User: A lone tryptophan sits in the binding site of this target, a deaminase from Streptomycetaceae. How does my 63-residue minibinder meet that surface?

Target: MPHTVSTLLVDRTVYTQSNVLGEGDPELHSAVQEFLDGLPPYQREPFAARCAETGLISDVLHRLDEQRGDGGEITLDEARPHFAESWISSIAVRPDDEQEHGKPVAPCRSCAALLAELGVEVVEVGQR

Starting binder: GYRVIARLLDDGRVVLENLSEDDDEMDEFIQEAIANGIEDTMRELGADVRVYYENGRFYVEHR

A model of the two together, with the target as the first chain:
């Protein structure tokens, strides 16, 4: 899995993350993990949970849980309005390849499905 | 992976929250990509900031 850095804007908050490399799976919000587990086979990517996009969405959902303060976990349906007008952009990090370094990277099939479910726009550098 | 949240407050200040669970030695290219992403996005929101990485954490300076 190549190095990427993703930037997600939700309201006036910017979330950034690199994808997960090496050992261990990240601890994702249950709504994200359940969504990924429920995808049909043609939309499943083996490393979707380790993508920066899934981690960023998970971080937003954890913050929404904290803001509600009721001890429960927000669902994707409940979270969707909070992503209105949000966007995400991902770039490649390639220290050994100056021509590829910094180029836009499209989300994988699983991450694209998650982003579409929440209504998050995928953008490329210079399209804003 | 390394995770950072930046919030633009109503008074125009930007505050950072470092969420990384990884130990503190991050690849300098990843550091630059994260910093640039925050800086560029904040500039679009009207905030002129510099973001830098030092001693395992990201910091923000207002220009």
């Amino acid at each position: 899995m190549p190095h990427t850095v993703s930037t997600l804007l939700v309201d006036r908050t910017v979330y950034t993350q690199s994808n997960v490399l090496g050992e261990g799976d990240p601890e994702l919000h249950s709504a994200v993990q359940e969504f990924l587990d429920g995808l049909p086979p043609y939309q499943r990517e083996p490393f979707a949970a380790r993508c920066a996009e899934t981690g960023l969405i998970s971080d937003v959902l954890h913050r929404l849980d904290e803001q509600r303060g009721d001890g429960g976990e927000i669902t994707l349906d409940e979270a969707r309005p909070h992503f209105a007008e949000s966007w995400i952009s991902s770039i490649a990090v390639r220290p050994d390849d100056e021509q590829e370094h910094g180029k836009p990277v499209a989300p994988c099939r699983s991450c694209a499905a998650l982003l579409a479910e929440l209504g998050v726009e995928v953008v490329e550098v210079g399209q804003r | 992976g390394y995770r950072v949240i930046a919030r633009l407050l109503d008074d125009g200040r930007v505050v950072l929250e470092n969420l990384s669970e990884d130990d503190d030695e991050m690849d300098e290219f990843i550091q630059e990509a994260i910093a640039n992403g925050i800086e560029d996005t904040m500039r679009e929101l009207g905030a002129d900031v510099r973001v830098y990485y030092e001693n395992g954490r990201f910091y923000v300076e207002h220009r």

Reply: The binder's first strand pairs with a target strand through backbone hydrogen bonds to R12, V14, T16 and S18. Its helix covers the target's V5, L9 and V14, with binder T41 against that tryptophan, W87. Every structure here, and every gain, loss or tie, is a computed estimate rather than a measurement.

User: What do I to T at position 30 and I to T at position 38 do to binding?

Reply: They enhance predicted binding, making this the best design so far. In the binder's helix, T30 only grazes target V5, S18 and V93, where isoleucine sits snugly. Binder T38 trades packing for a hydrogen bond with target T16, which also gains contact with binder I34 but loses a bond to binder V4. Small polar side chains may suit these partly polar surroundings, though neither swap is isolated. Both carry forward.

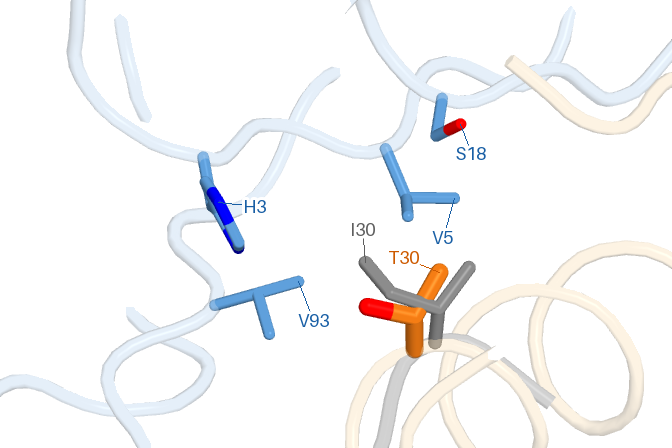
I to T at position 30 near target H3, V5, S18 and V93, with the old side chain gray, the new orange and target residues blue. In every panel, a dashed line is a polar contact in that particular model; the discussion ignores those that don't recur across predictions.

User: Is I to Y at position 5, with E to K at 17 and F to L at 29, an upgrade or a downgrade?

Reply: A predicted downgrade. Binder E17 forms a salt bridge with target R63, and lysine puts a like charge there, a plausible cost. On the binder's strand, Y5 keeps target Y15 but exchanges R63 for T13. Binder L29 retains the contacts with target P95 and H101.

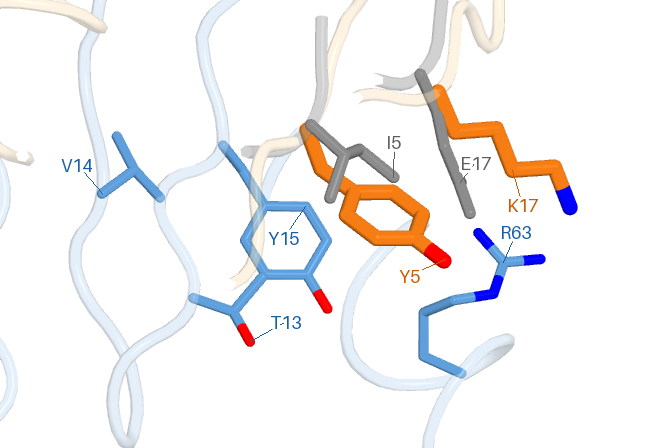
I to Y at position 5 and E to K at 17, near target T13, Y15 and R63.

User: How would you classify L to A at position 8, I to V at 34 and G to M at 37?

Reply: Strongly detrimental to modelled affinity. Binder A8 keeps its backbone pairing with target R12 but loses leucine's packing, and other hydrogen bonds to R12 disappear. In the helix, V34 keeps the same partners, while M37 reaches target V5, S6, T7, S89 and I91. The looser hold on R12 may be responsible.

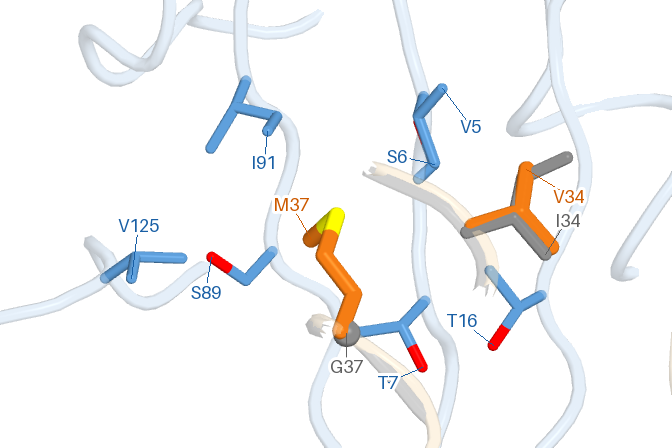
G to M at position 37 and I to V at 34, near target V5, T7, T16 and I91.

User: Could D to I at position 22, F to L at 29 and E to R at 44 boost binding?

Reply: No, predicted binding stays about level, and the swaps are not kept. Binder loop position 22 has no lasting target contact either way, and position 44 merely brushes target V125 instead of R128. Binder L29 still rests against target P95 and H101, suggesting leucine can stand in for the ring.

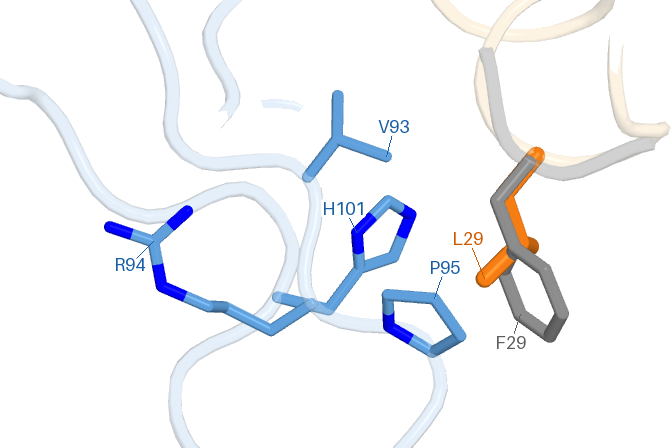
F to L at position 29, near target P95 and H101.

User: Do R to K at position 7, L to I at 9 and L to R at 19 leave binding better or worse?

Reply: Far worse in the prediction, which cannot place the binder reliably. Beforehand, binder R7 lies against target T13, the backbone of binder L9 bonds to target R12, and binder L19 skims target D59. Without trustworthy new contacts, the cause stays open.

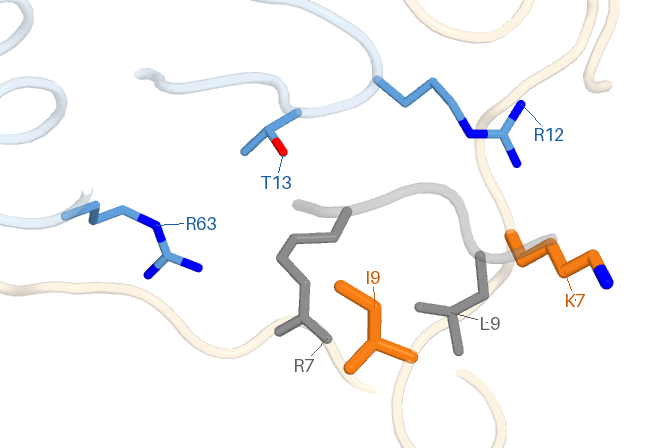
R to K at position 7 and L to I at 9, laid onto the earlier design's pose near target R12, T13 and R63.

User: What happens with D to F at position 10, D to A at 27 and F to M at 29?

Reply: They severely impair predicted binding. The original loop aspartates make only glancing contact, D10 with target R12 and D27 with target H3 and P95, while binder F29 leans on target P95 and H101. The variant has no dependable bound arrangement, so contacts cannot explain the drop.

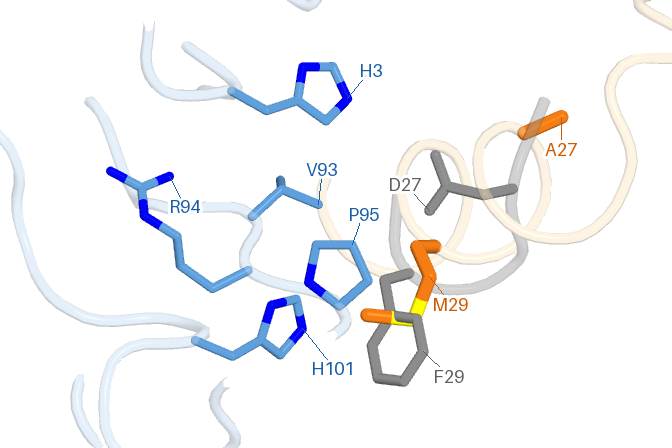
F to M at position 29 and D to A at 27, near target H3, P95 and H101.

User: Is I to D at position 5 with D to W at 27 a step up or down?

Reply: A large computed step down. Binder D5 stays against target Y15 and gains a salt bridge to R63, W27 settles against target H3 and P95, and binder E39 and D40 pair with target R128. However, binder R7 leaves target T13. Placing a charge where isoleucine covers an aromatic ring may cost more than the new bridges repay.

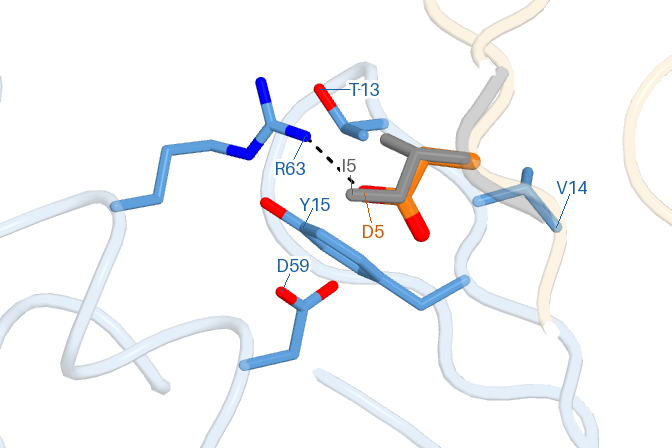
I to D at position 5, near target Y15, D59 and R63.

User: Are V to T at position 4, G to Q at 37 and M to W at 42 enhancing, neutral or detrimental?

Reply: Highly detrimental to predicted affinity. Binder T4 preserves strand pairing with target T16, Q37 reaches target I91, and W42 still meets target V14. But binder T41 loses target L9, and binder L9 and L45 lose contacts with target R12. The extra bulk may displace the helix.

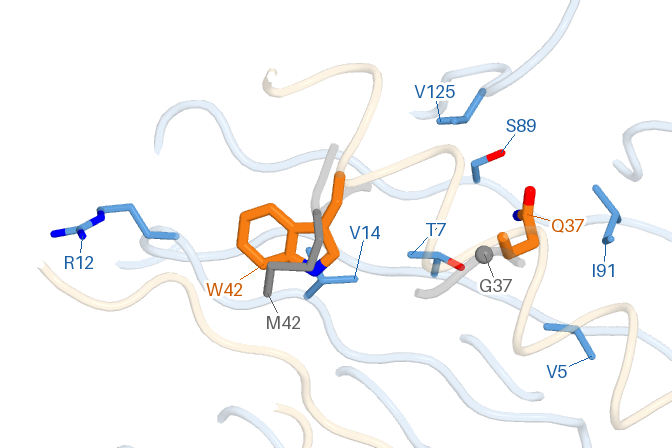
G to Q at position 37 and M to W at 42, near target T7, V14 and I91.

User: Might V to I at position 4, T to V at 30 and E to Y at 44 strengthen binding?

Reply: No, binding is expected to fall sharply. In the best design so far, binder V4 pairs with the backbone of target T16, while T30 and E44 touch the target only lightly. The variant's placement is too uncertain to show why it suffers.

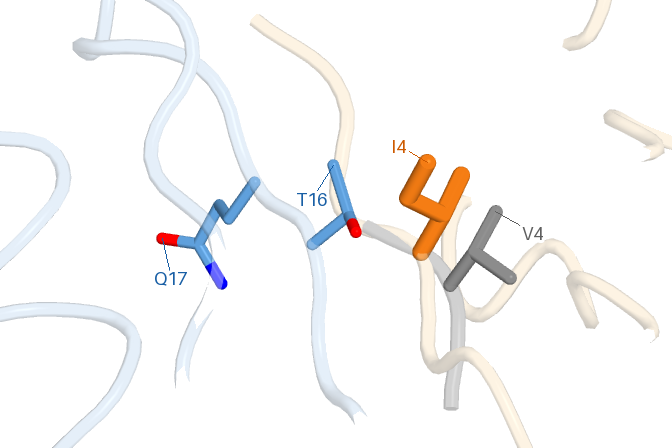
V to I at position 4, near target T16 and Q17.

User: Is binding better or worse with R to G at position 3, E to K at 44 and L to F at 45?

Reply: Worse, as modelled. Glycine removes the binder's salt bridge to target D59 and its packing against Q17, and may make the strand floppier. In the helix, K44 has no stable partner, and both F45 and T41 lose target L9. Either region could account for the decline.

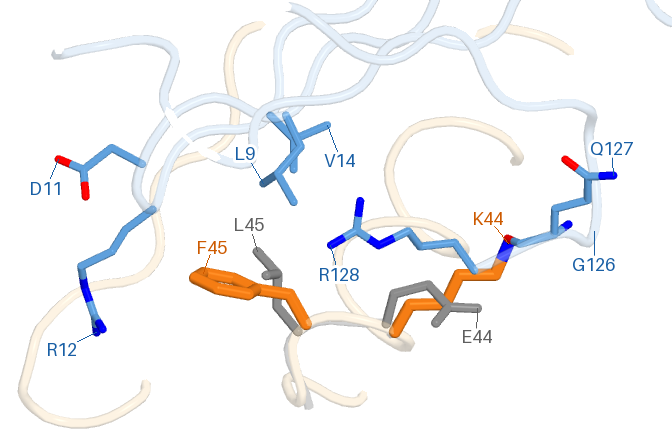
L to F at position 45 and E to K at 44, near target L9, R12 and R128.

User: How do L to Y at position 8, A to V at 33 and L to H at 45 affect binding?

Reply: They greatly impair computed binding. Binder Y8 stays against target R12 but drops a hydrogen bond, while V33 adds target I91 and V93. Binder H45 bonds to target W87 but leaves R12, and binder T41 loses target L9. The added contacts apparently cannot offset the disturbed fit.

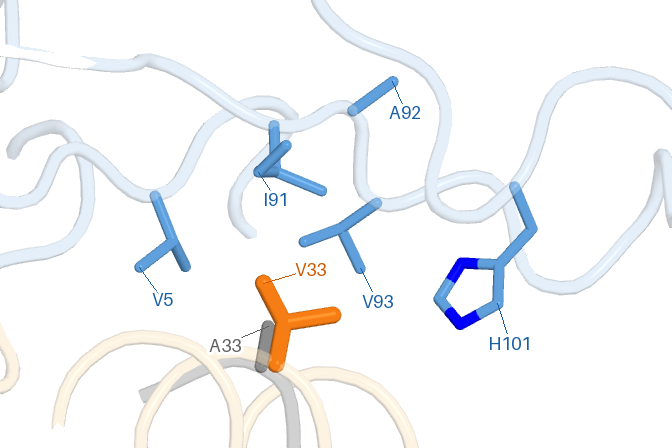
A to V at position 33, near target V5, I91 and V93.

User: Upgrade or downgrade: G to I at position 1, A to V at 6 and F to Q at 29?

Reply: A major predicted downgrade. Binder I1 gains packing with target Q17 and V20, but neighbouring Y2 loses its hydrogen bonds to target S18. Binder V6 and Q29 keep their partners. A frayed strand pairing could contribute, as could a polar glutamine against target P95.

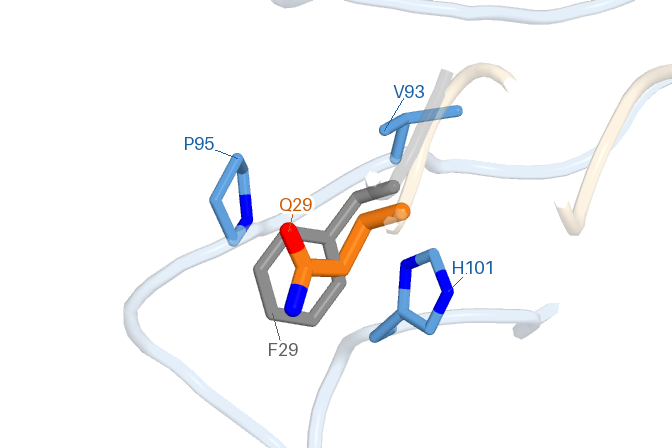
F to Q at position 29, near target V93, P95 and H101.

User: How do you rate T to I at position 38 with L to F at 45?

Reply: Very detrimental to modelled affinity. Binder I38 gives up the hydrogen bond to target T16 and hardly reaches it, while F45 keeps target L9 but loses R12. Both designs with F45 lose one of leucine's partners, so the ring may fit poorly there.

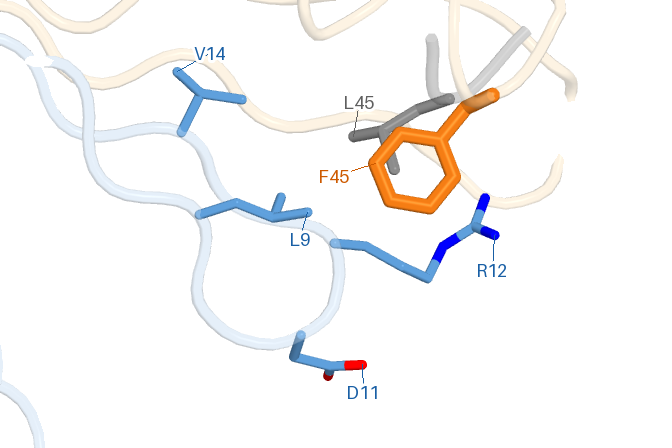
L to F at position 45, near target L9, R12 and V14.

User: Could L to E at position 9, T to S at 41 and Y to R at 59 improve binding?

Reply: No, they reduce predicted binding. Binder E9 keeps its backbone bond to target R12, and binder position 59 stays off the interface. S41 holds target V14 and W87 but loses L9, perhaps for want of threonine's methyl group. Binder R7 also slips off target T13.

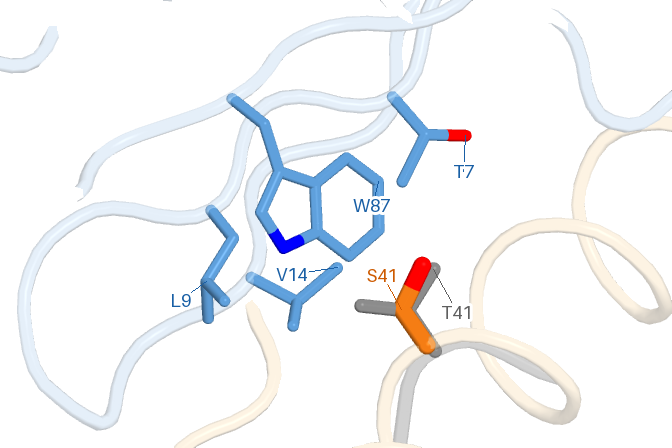
T to S at position 41, near target L9, V14 and W87.

User: Better or worse with R to K at position 7, D to N at 22 and G to M at 37?

Reply: Neither; computed binding looks about equal, so the best design so far stands. Binder K7 only brushes target R12 and T13, and N22 makes no lasting contact. M37 spreads over target V5, S6, T7 and I91. Methionine therefore seems tolerable here, although gains and losses may cancel.

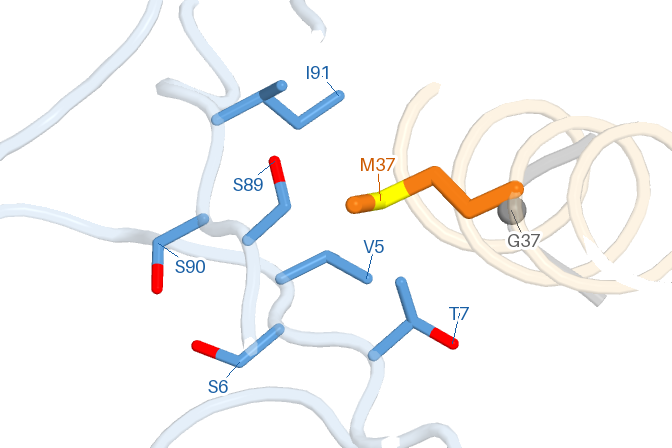
G to M at position 37, near target V5, S6, T7 and I91.

User: What do Y to R at position 2, R to T at 7 and T to I at 38 do to binding?

Reply: They enhance predicted binding, and all carry forward into the new best design so far. Binder R2 keeps the pairing with target S18 and adds packing and a hydrogen bond with Q17. Binder T7 hydrogen-bonds to target T13 and R63, plausibly relieving repulsion between arginines. I38 rests against target T16, so a hydrogen bond there appears dispensable, and binder L19 closes on target D59. No swap can be credited alone.

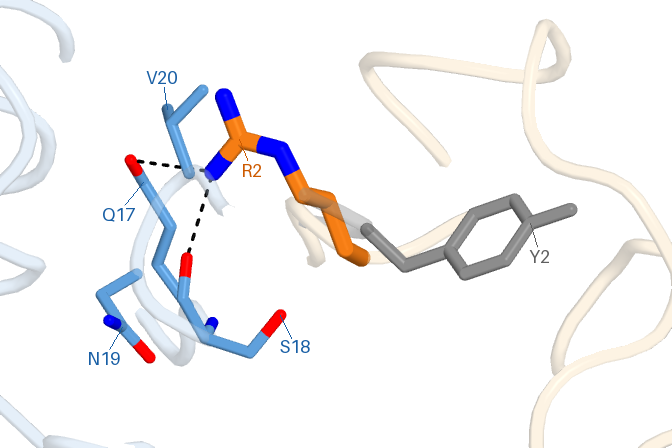
Y to R at position 2, near target Q17, S18, N19 and V20.

User: Is V to A at position 4 with F to Y at 29 an upgrade or a downgrade?

Reply: A predicted downgrade. Binder A4 still pairs with target T16, and Y29 still meets target P95 and H101. Yet binder R2 loses target Q17 and its side-chain bond to S18. Alanine's weaker preference for strands may loosen that end, though tyrosine's hydroxyl could also matter.

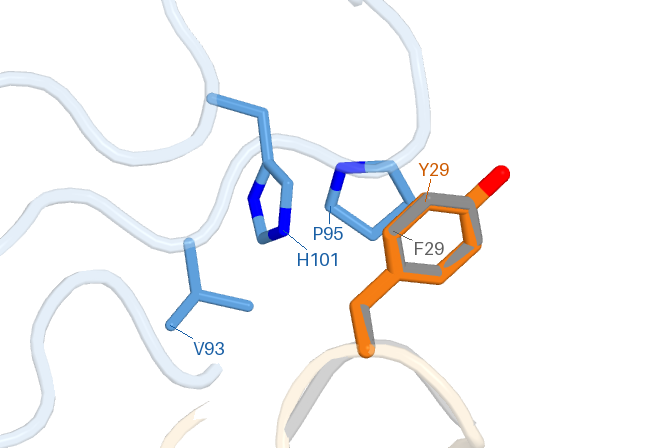
F to Y at position 29, near target V93, P95 and H101.

User: Which design comes out best overall?

Reply: The one with Y to R at position 2, R to T at 7 and I to T at 30, with position 38 back to isoleucine. Its predicted binding is far better than the starting design's.

Final binder: GRRVIATLLDDGRVVLENLSEDDDEMDEFTQEAIANGIEDTMRELGADVRVYYENGRFYVEHR

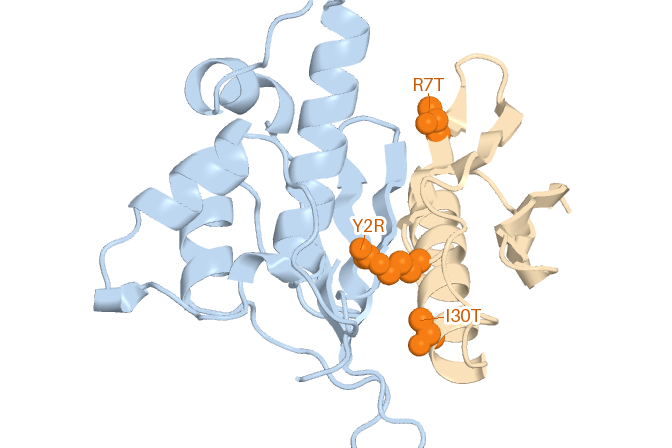
The final complex, with the target pale blue, the binder pale orange and side chains that differ from the start as orange spheres.

User: What does this target want from a binder?

Reply: The predictions favor unbroken backbone pairing from binder positions 2, 4, 6 and 8 to target S18, T16, V14 and R12. Along that strand, they favor arginine at 2 for target Q17, arginine at 3 for target D59, isoleucine at 5 for target Y15, a small neutral hydrogen-bonding residue at 7 for target T13 and R63, and leucine at 8 for target R12.

On the helix, they favor phenylalanine or leucine at 29 against target P95 and H101, and threonine at 30, which bonds to target H3 in the final design. Binder A33, I34, I38 and M42 give nonpolar cover to target V5, T16 and V14. Threonine at 41 spans target L9, V14 and W87, and leucine at 45 joins target L9 and R12.

They disfavor positive charge near target R63, aspartate at binder position 5, glycine at 3, rings at 42 or 45, and anything that loosens either end of the strand. Because the swaps come in groups, each of these preferences is an inference.